Side-chain substitutions in a minibinder against an Acetobacter LprI-like protein

The target was the lysozyme inhibitor LprI-like N-terminal domain-containing protein of Acetobacter.

Target sequence: MDAAGGVDPAMIECGGQELERRNADLNRAYKALSTKVVRGEVLAHLRTSERSWMKFRDDECDLIGAAYGDGSLTKILFQQCLIDATKTRTKTLENYLQQPDFSQP

Starting binder sequence: MSKEEEVKIAAAIILALYRESKNQNEFFEKLRNFYKETGSKKDFEEILEKQLKKLGASESEVEQIEYIGDILADEDD

All structures and effects described here came from computation, and none was measured in an experiment.

The first variant combined Y67->F and I71->K, both in the binder's fourth helix, and was predicted to bind far more weakly than the starting design, which remained the template. Y67 had rested against target L26, N27, Y30 and E50, hydrogen bonding to E50, while I71 lay against target Y30, E50 and R51. The variant could not be placed reliably, so its contacts were unknown. Removing the hydroxyl and bringing a positive charge near R51 were both plausible costs.

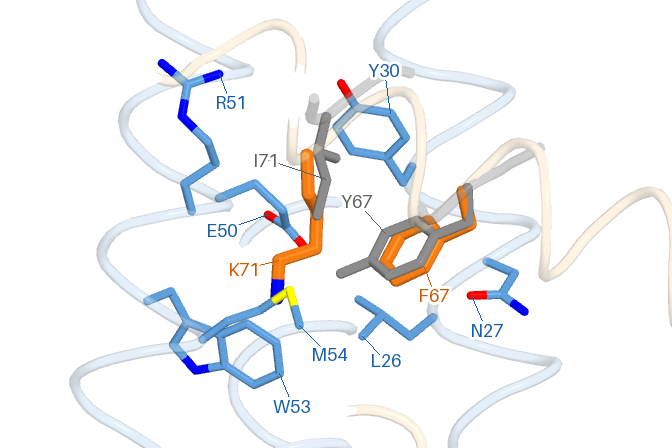
Y67->F and I71->K laid onto the template's pose, with old side chains in gray, new ones in orange, and target residues including Y30, E50 and R51 in blue. The close-ups each come from a single predicted structure, whose polar contacts are dashed; the description keeps to bonds found in a majority of the models.

The pair N25->T and Q64->M was expected to enhance affinity and became the template. In the second helix, N25 had only grazed target D58, whereas threonine packed against it and made both side-chain and backbone hydrogen bonds. In the fourth helix, methionine replaced a faint contact with target N27 by packing on target N23. The binder's own N23 also settled against D58. Two marginal positions had become real contacts, although their shares of the gain could not be separated.

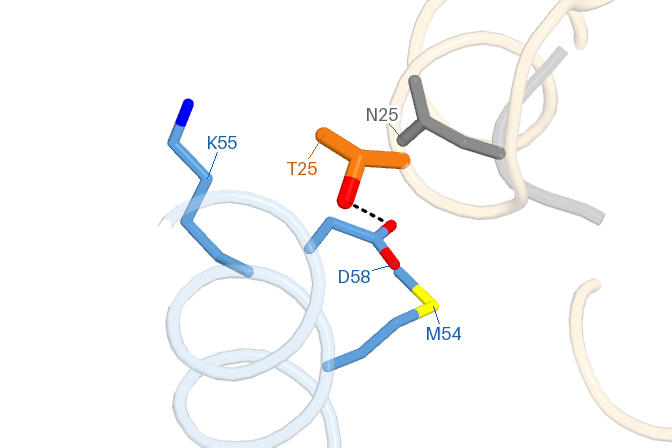
N25->T beside target M54, K55 and D58.

A variant carrying Q24->S, Y35->L, D43->R and V62->I was inferior by the score and was dropped. Serine preserved the packing of Q24, in the second helix, on target M54 and its hydrogen bond to target R57. The other three positions made no lasting contact before or after. Binder E66 gained a salt bridge to target K31, but binder E63 lost one to target R28 and binder E75 left target R51. The cost may therefore have been indirect.

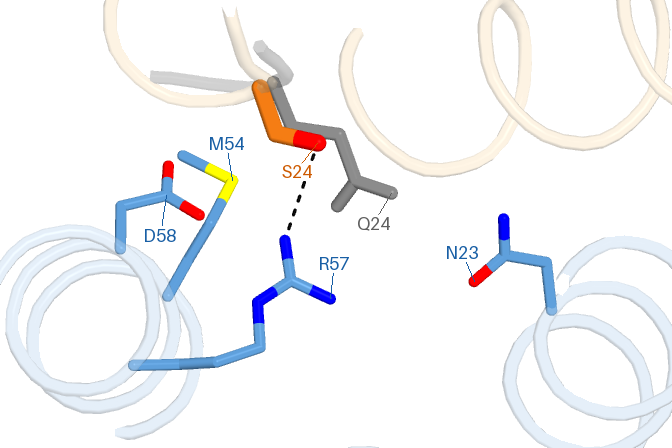
Q24->S with target N23, M54, R57 and D58.

Together, F28->Y, E63->G, I71->L and E75->D gave a better predicted binder, and all four passed into the template. Tyrosine in the second helix covered target R51 and M54 as phenylalanine had. Glycine in the fourth helix exchanged a salt bridge with target R28 for a backbone hydrogen bond to target N27. Leucine kept the packing on target Y30, E50 and R51 and the backbone bond to R51, though not a contact with M54, and D75 in the terminal loop scarcely reached R51. These contacts did not clearly account for the gain.

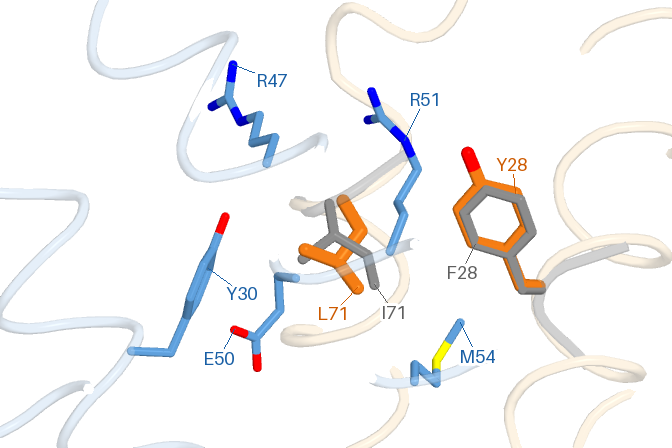
I71->L and F28->Y against target Y30, E50, R51 and M54.

Y28->K with D70->V was predicted to be very harmful, and the template was kept. In the fourth helix, D70 had formed hydrogen bonds with target Y30 and R47 and a salt bridge with R47. Valine, with neither charge nor a polar side chain, only brushed the two. K28 still met target M54 but no longer R51, whose charge may have repelled it, and binder I68 also lost M54.

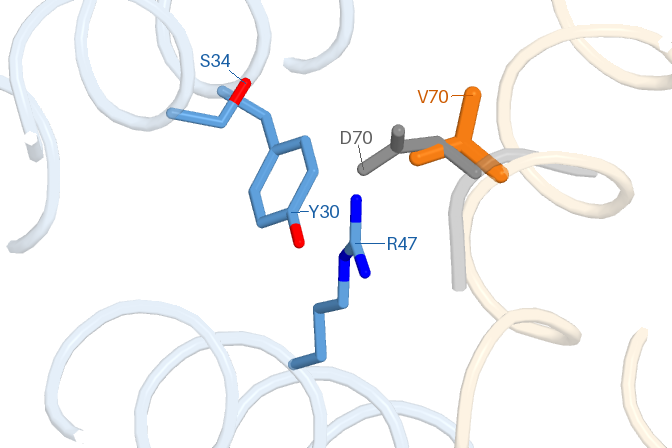
D70->V near target Y30, S34 and R47.

Combining Y67->F with L71->N was expected to reduce affinity sharply, so neither was retained. Phenylalanine packed on target L26, Y30 and M54 but lost N27 and E50, having no hydroxyl to offer the carboxylate. Asparagine kept the backbone bond to target R51 and none of the leucine's packing. Salt bridges from binder K22 to target D62 and from binder D74 to R51 also vanished, suggesting that weakening the center had loosened the edges.

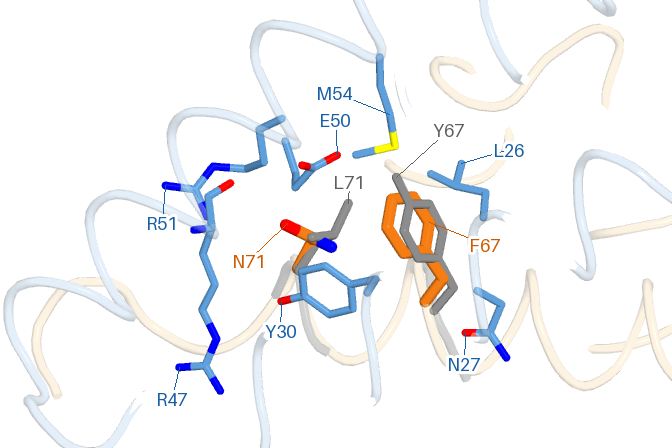
Y67->F and L71->N among target L26, N27, Y30, E50, R51 and M54.

The substitutions Q24->A and K42->E were predicted to be harmless but brought no clear gain, and the template stood. Alanine still packed on target M54, and a backbone hydrogen bond to target D58 took the place of the bond to R57. Loop position 42 stayed clear of the target, while binder L71 gained contact with target R47. The glutamine's hydrogen bond thus appeared dispensable.

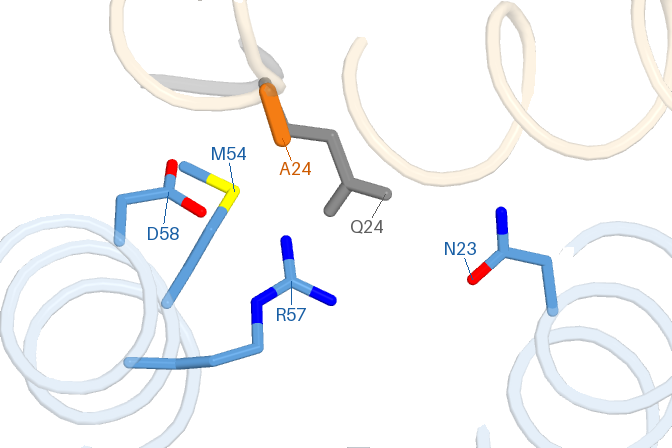
Q24->A next to target M54, R57 and D58.

With Q24->S, G63->D, M64->K and D75->F, the design was a poorer predicted binder and was set aside. S24 and D63 reproduced the contacts of the residues they replaced, and F75 found no stable partner. K64 still packed on target N23 but placed a positive charge close to target R57, a likely penalty. In addition, binder D70 lost its hydrogen bond to target Y30 and its salt bridge to R47, and binder D74 lost its bridge to R51.

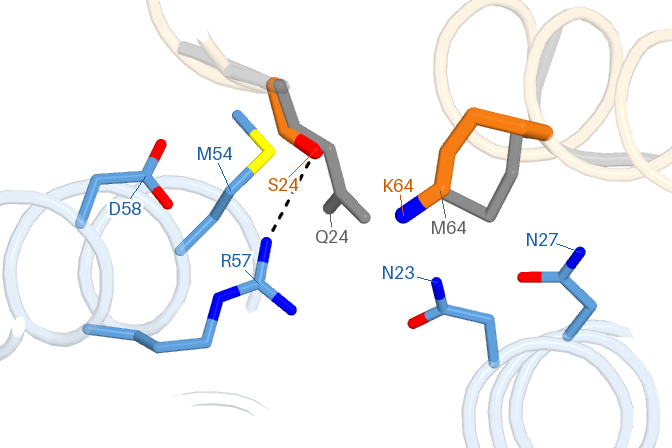
Q24->S and M64->K with target N23, N27, M54 and R57.

The double substitution Y67->H and L71->H was far inferior by the score and was not adopted. H67 kept much of the tyrosine's packing and hydrogen bonded to target N27 and E50. H71 packed on target E50 and M54 but no longer on Y30 or R51. Binder Y28 lost target M54, G63 its bond to N27, and D74 its bridge to R51. Hydrogen bonding at position 67 was evidently not enough, perhaps because two polar imidazoles covered this surface less well than tyrosine and leucine.

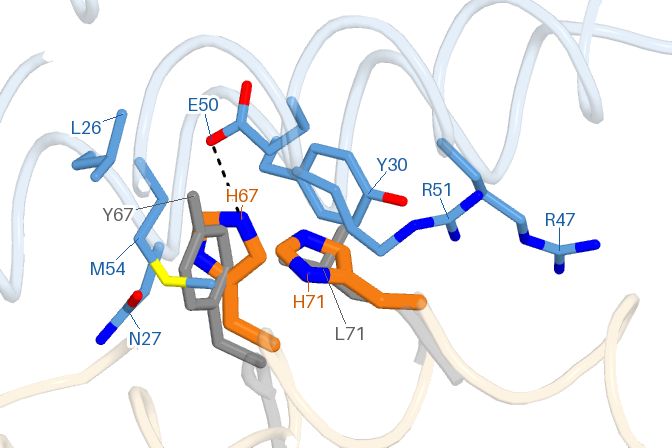
Y67->H and L71->H facing target L26, N27, Y30, E50, R51 and M54.

Q24->N, M64->Y, D74->E and D75->V together were predicted to weaken binding greatly, leaving the template unchanged. D74, in the terminal loop, had paired with both target R47 and R51, but the longer glutamate paired only with R47. V75 remained marginal, and N24 behaved much like the earlier alanine. Y64 added packing on target N27 and a hydrogen bond to R57, yet binder K22 lost its bridge to target D62 and T25 its packing on D58. The bulky ring may have displaced that end of the binder.

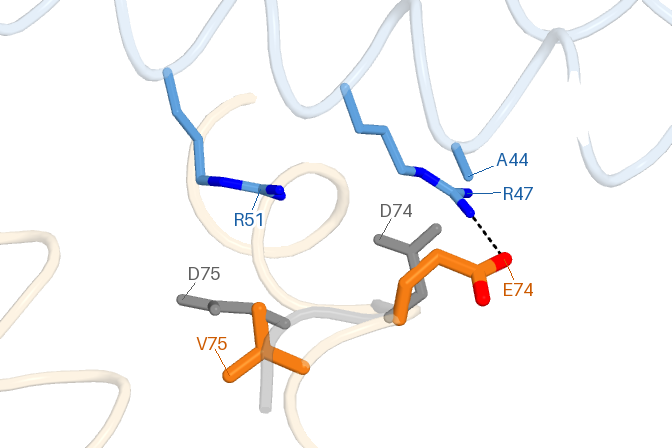
D74->E and D75->V by target A44, R47 and R51.

A variant with Q24->Y, S60->H, M64->Y and I68->S was a much poorer predicted binder and was discarded. Y24 stayed on target M54 and H60, in the fourth helix, on target E20, while Y64 spread over target N23, N27 and M54 and bonded to R57. Serine, however, lost the hydrophobic contact that I68 had made with M54. Despite some new contacts elsewhere, binder Y28 also left M54, and K22 and T25 suffered the same losses as in the previous Y64 variant. Added bulk apparently did not compensate for the disturbed packing.

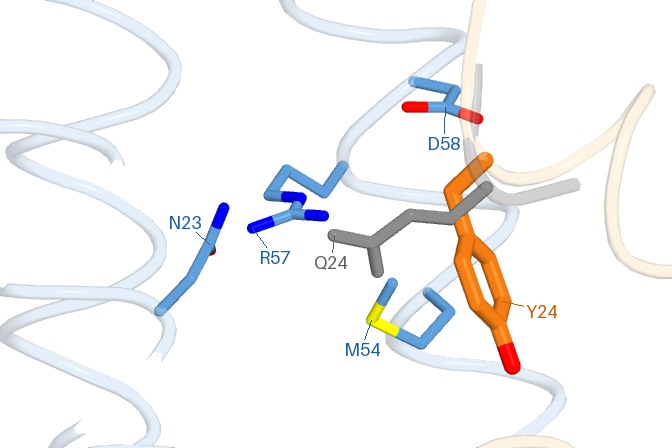
Q24->Y alongside target N23, M54, R57 and D58.

The set Y28->D, Y67->D, A73->L and D74->Q was expected to lower affinity substantially and was not carried forward. D28 gained a salt bridge to target R51, and position 73 remained at the fringe of target R47. D67 kept only target N27 and Y30, losing L26 and E50, as might be expected of a short acid replacing a ring beside a glutamate. Neutral Q74 touched R47 but formed neither of the aspartate's salt bridges. These losses probably outweighed the new pairing.

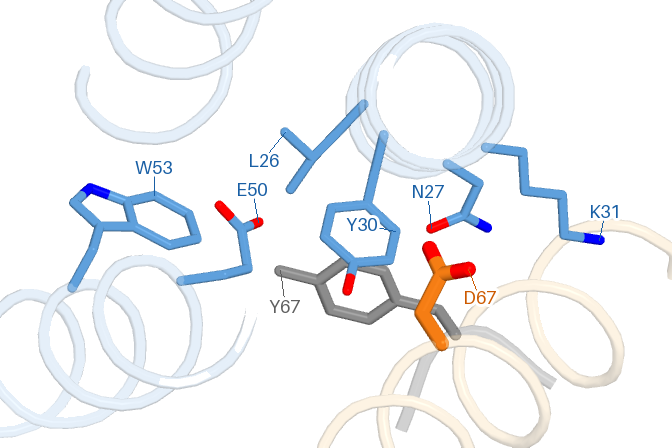
Y67->D with target L26, N27, Y30 and E50.

Introducing Q24->V, M64->L, D70->S and D74->W was predicted to be strongly harmful, and the template again stayed. V24 and L64 maintained packing on target M54 and N23, respectively. By contrast, S70 hardly reached target Y30 or R47, W74 had no persistent contact, and binder K22 lost target D62. Removing both carboxylates that had faced R47 and R51 was the likeliest cause.

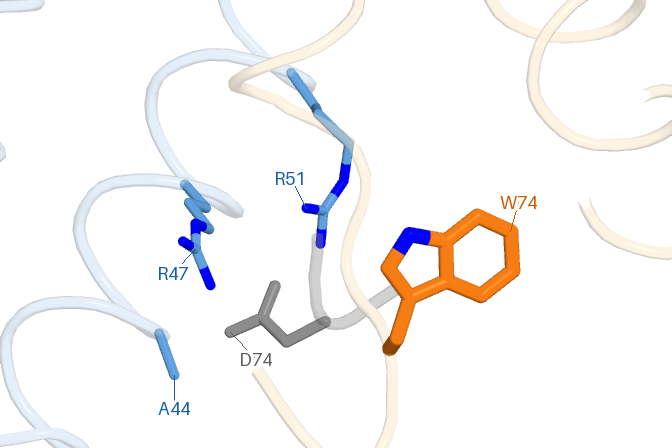
D74->W near target A44, R47 and R51.

The variant Q24->L, T25->D, Y67->W and I68->V was predicted to bind much more weakly and was rejected. L24 packed on target M54 and R57. Tryptophan reached target W53 and M54 but gave up N27 and the hydrogen bond to E50, and the shorter V68 fell away from M54. D25 kept only the backbone bond to target D58, consistent with one carboxylate avoiding another. Broader aromatic contact did not rescue this combination.

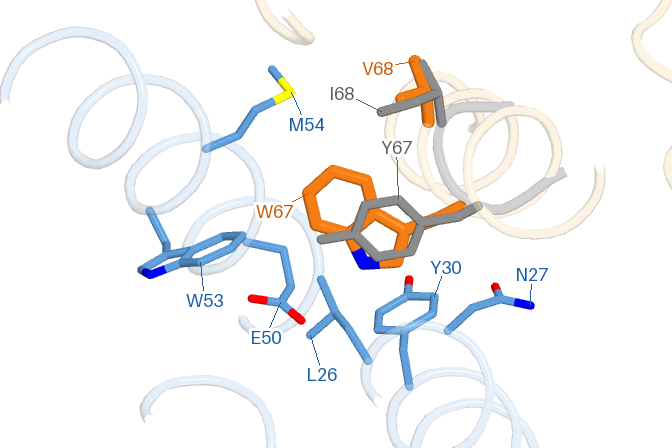
Y67->W and I68->V against target L26, Y30, E50, W53 and M54.

Y28->F and D75->E, which restored two starting residues, were expected to leave affinity about unchanged, and the template was retained. Phenylalanine packed on target R51 and M54 just as tyrosine did, so the hydroxyl seemed unimportant. E75 formed a salt bridge to R51 without evident benefit. By inference, the earlier gain from four substitutions owed more to G63, L71 or both.

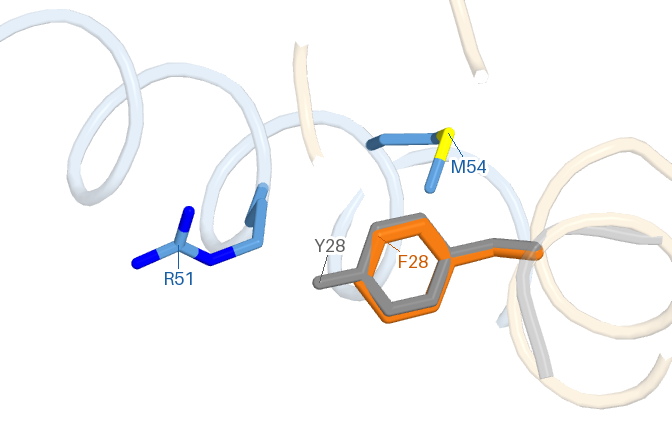
Y28->F over target R51 and M54.

Combining T25->V, I68->V, A73->G and D74->K gave a design far inferior by the score, which did not replace the template. V25 packed on target M54, K55 and D58 but lacked the hydroxyl that had bonded to D58. V68 again failed to hold M54, and G73 remained peripheral. K74 reversed the charge facing target R47 and R51 and lost both salt bridges, while neighboring D70 lost its own bridge to R47 and its bond to target Y30. Repulsion may have lifted this end of the binder from the arginines.

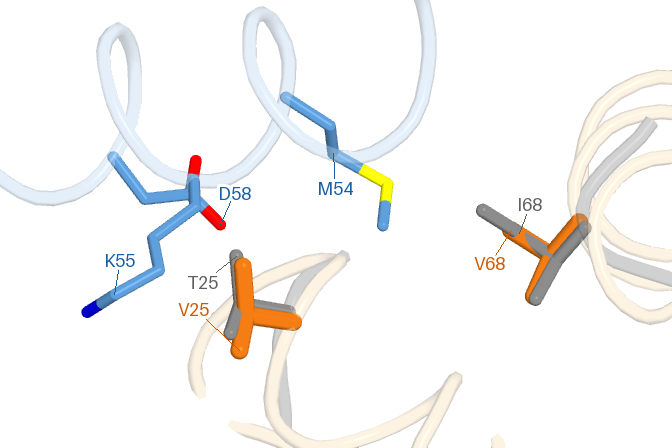
T25->V and I68->V beside target M54, K55 and D58.

The best design overall carried N25->T, F28->Y, E63->G, Q64->M, I71->L and E75->D. It was predicted to bind far more tightly than the starting design, and its interface was modelled with confidence.

Final binder sequence: MSKEEEVKIAAAIILALYRESKNQTEFYEKLRNFYKETGSKKDFEEILEKQLKKLGASESEVGMIEYIGDLLADDDD

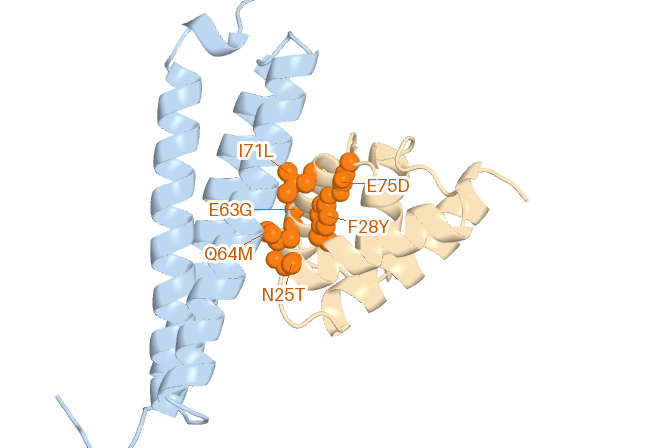
The final complex, with the target in pale blue, the binder in pale orange, and side chains that differ from the start as orange spheres.

Because substitutions were always made in groups, the preferences at single positions remained inferences. The predictions favored a central tyrosine at binder position 67, packing on target L26, N27 and Y30 and hydrogen bonding to E50, with an aliphatic residue such as leucine at 71. Around target M54 they favored isoleucine at 68 and phenylalanine or tyrosine at 28. At one edge they favored aspartates at 70 and 74, facing target R47 and R51, and at the other a threonine at 25 bonded to target D58, with K22 paired to target D62. Glycine at 63 and methionine at 64 suited the surface near target N27 and N23, while positions 24 and 75 appeared more tolerant.

The predictions disfavored variants that replaced Y67, put a polar residue at 71, shortened I68, placed tyrosine at 64, altered either aspartate at 70 or 74, or brought lysine close to the target's arginines.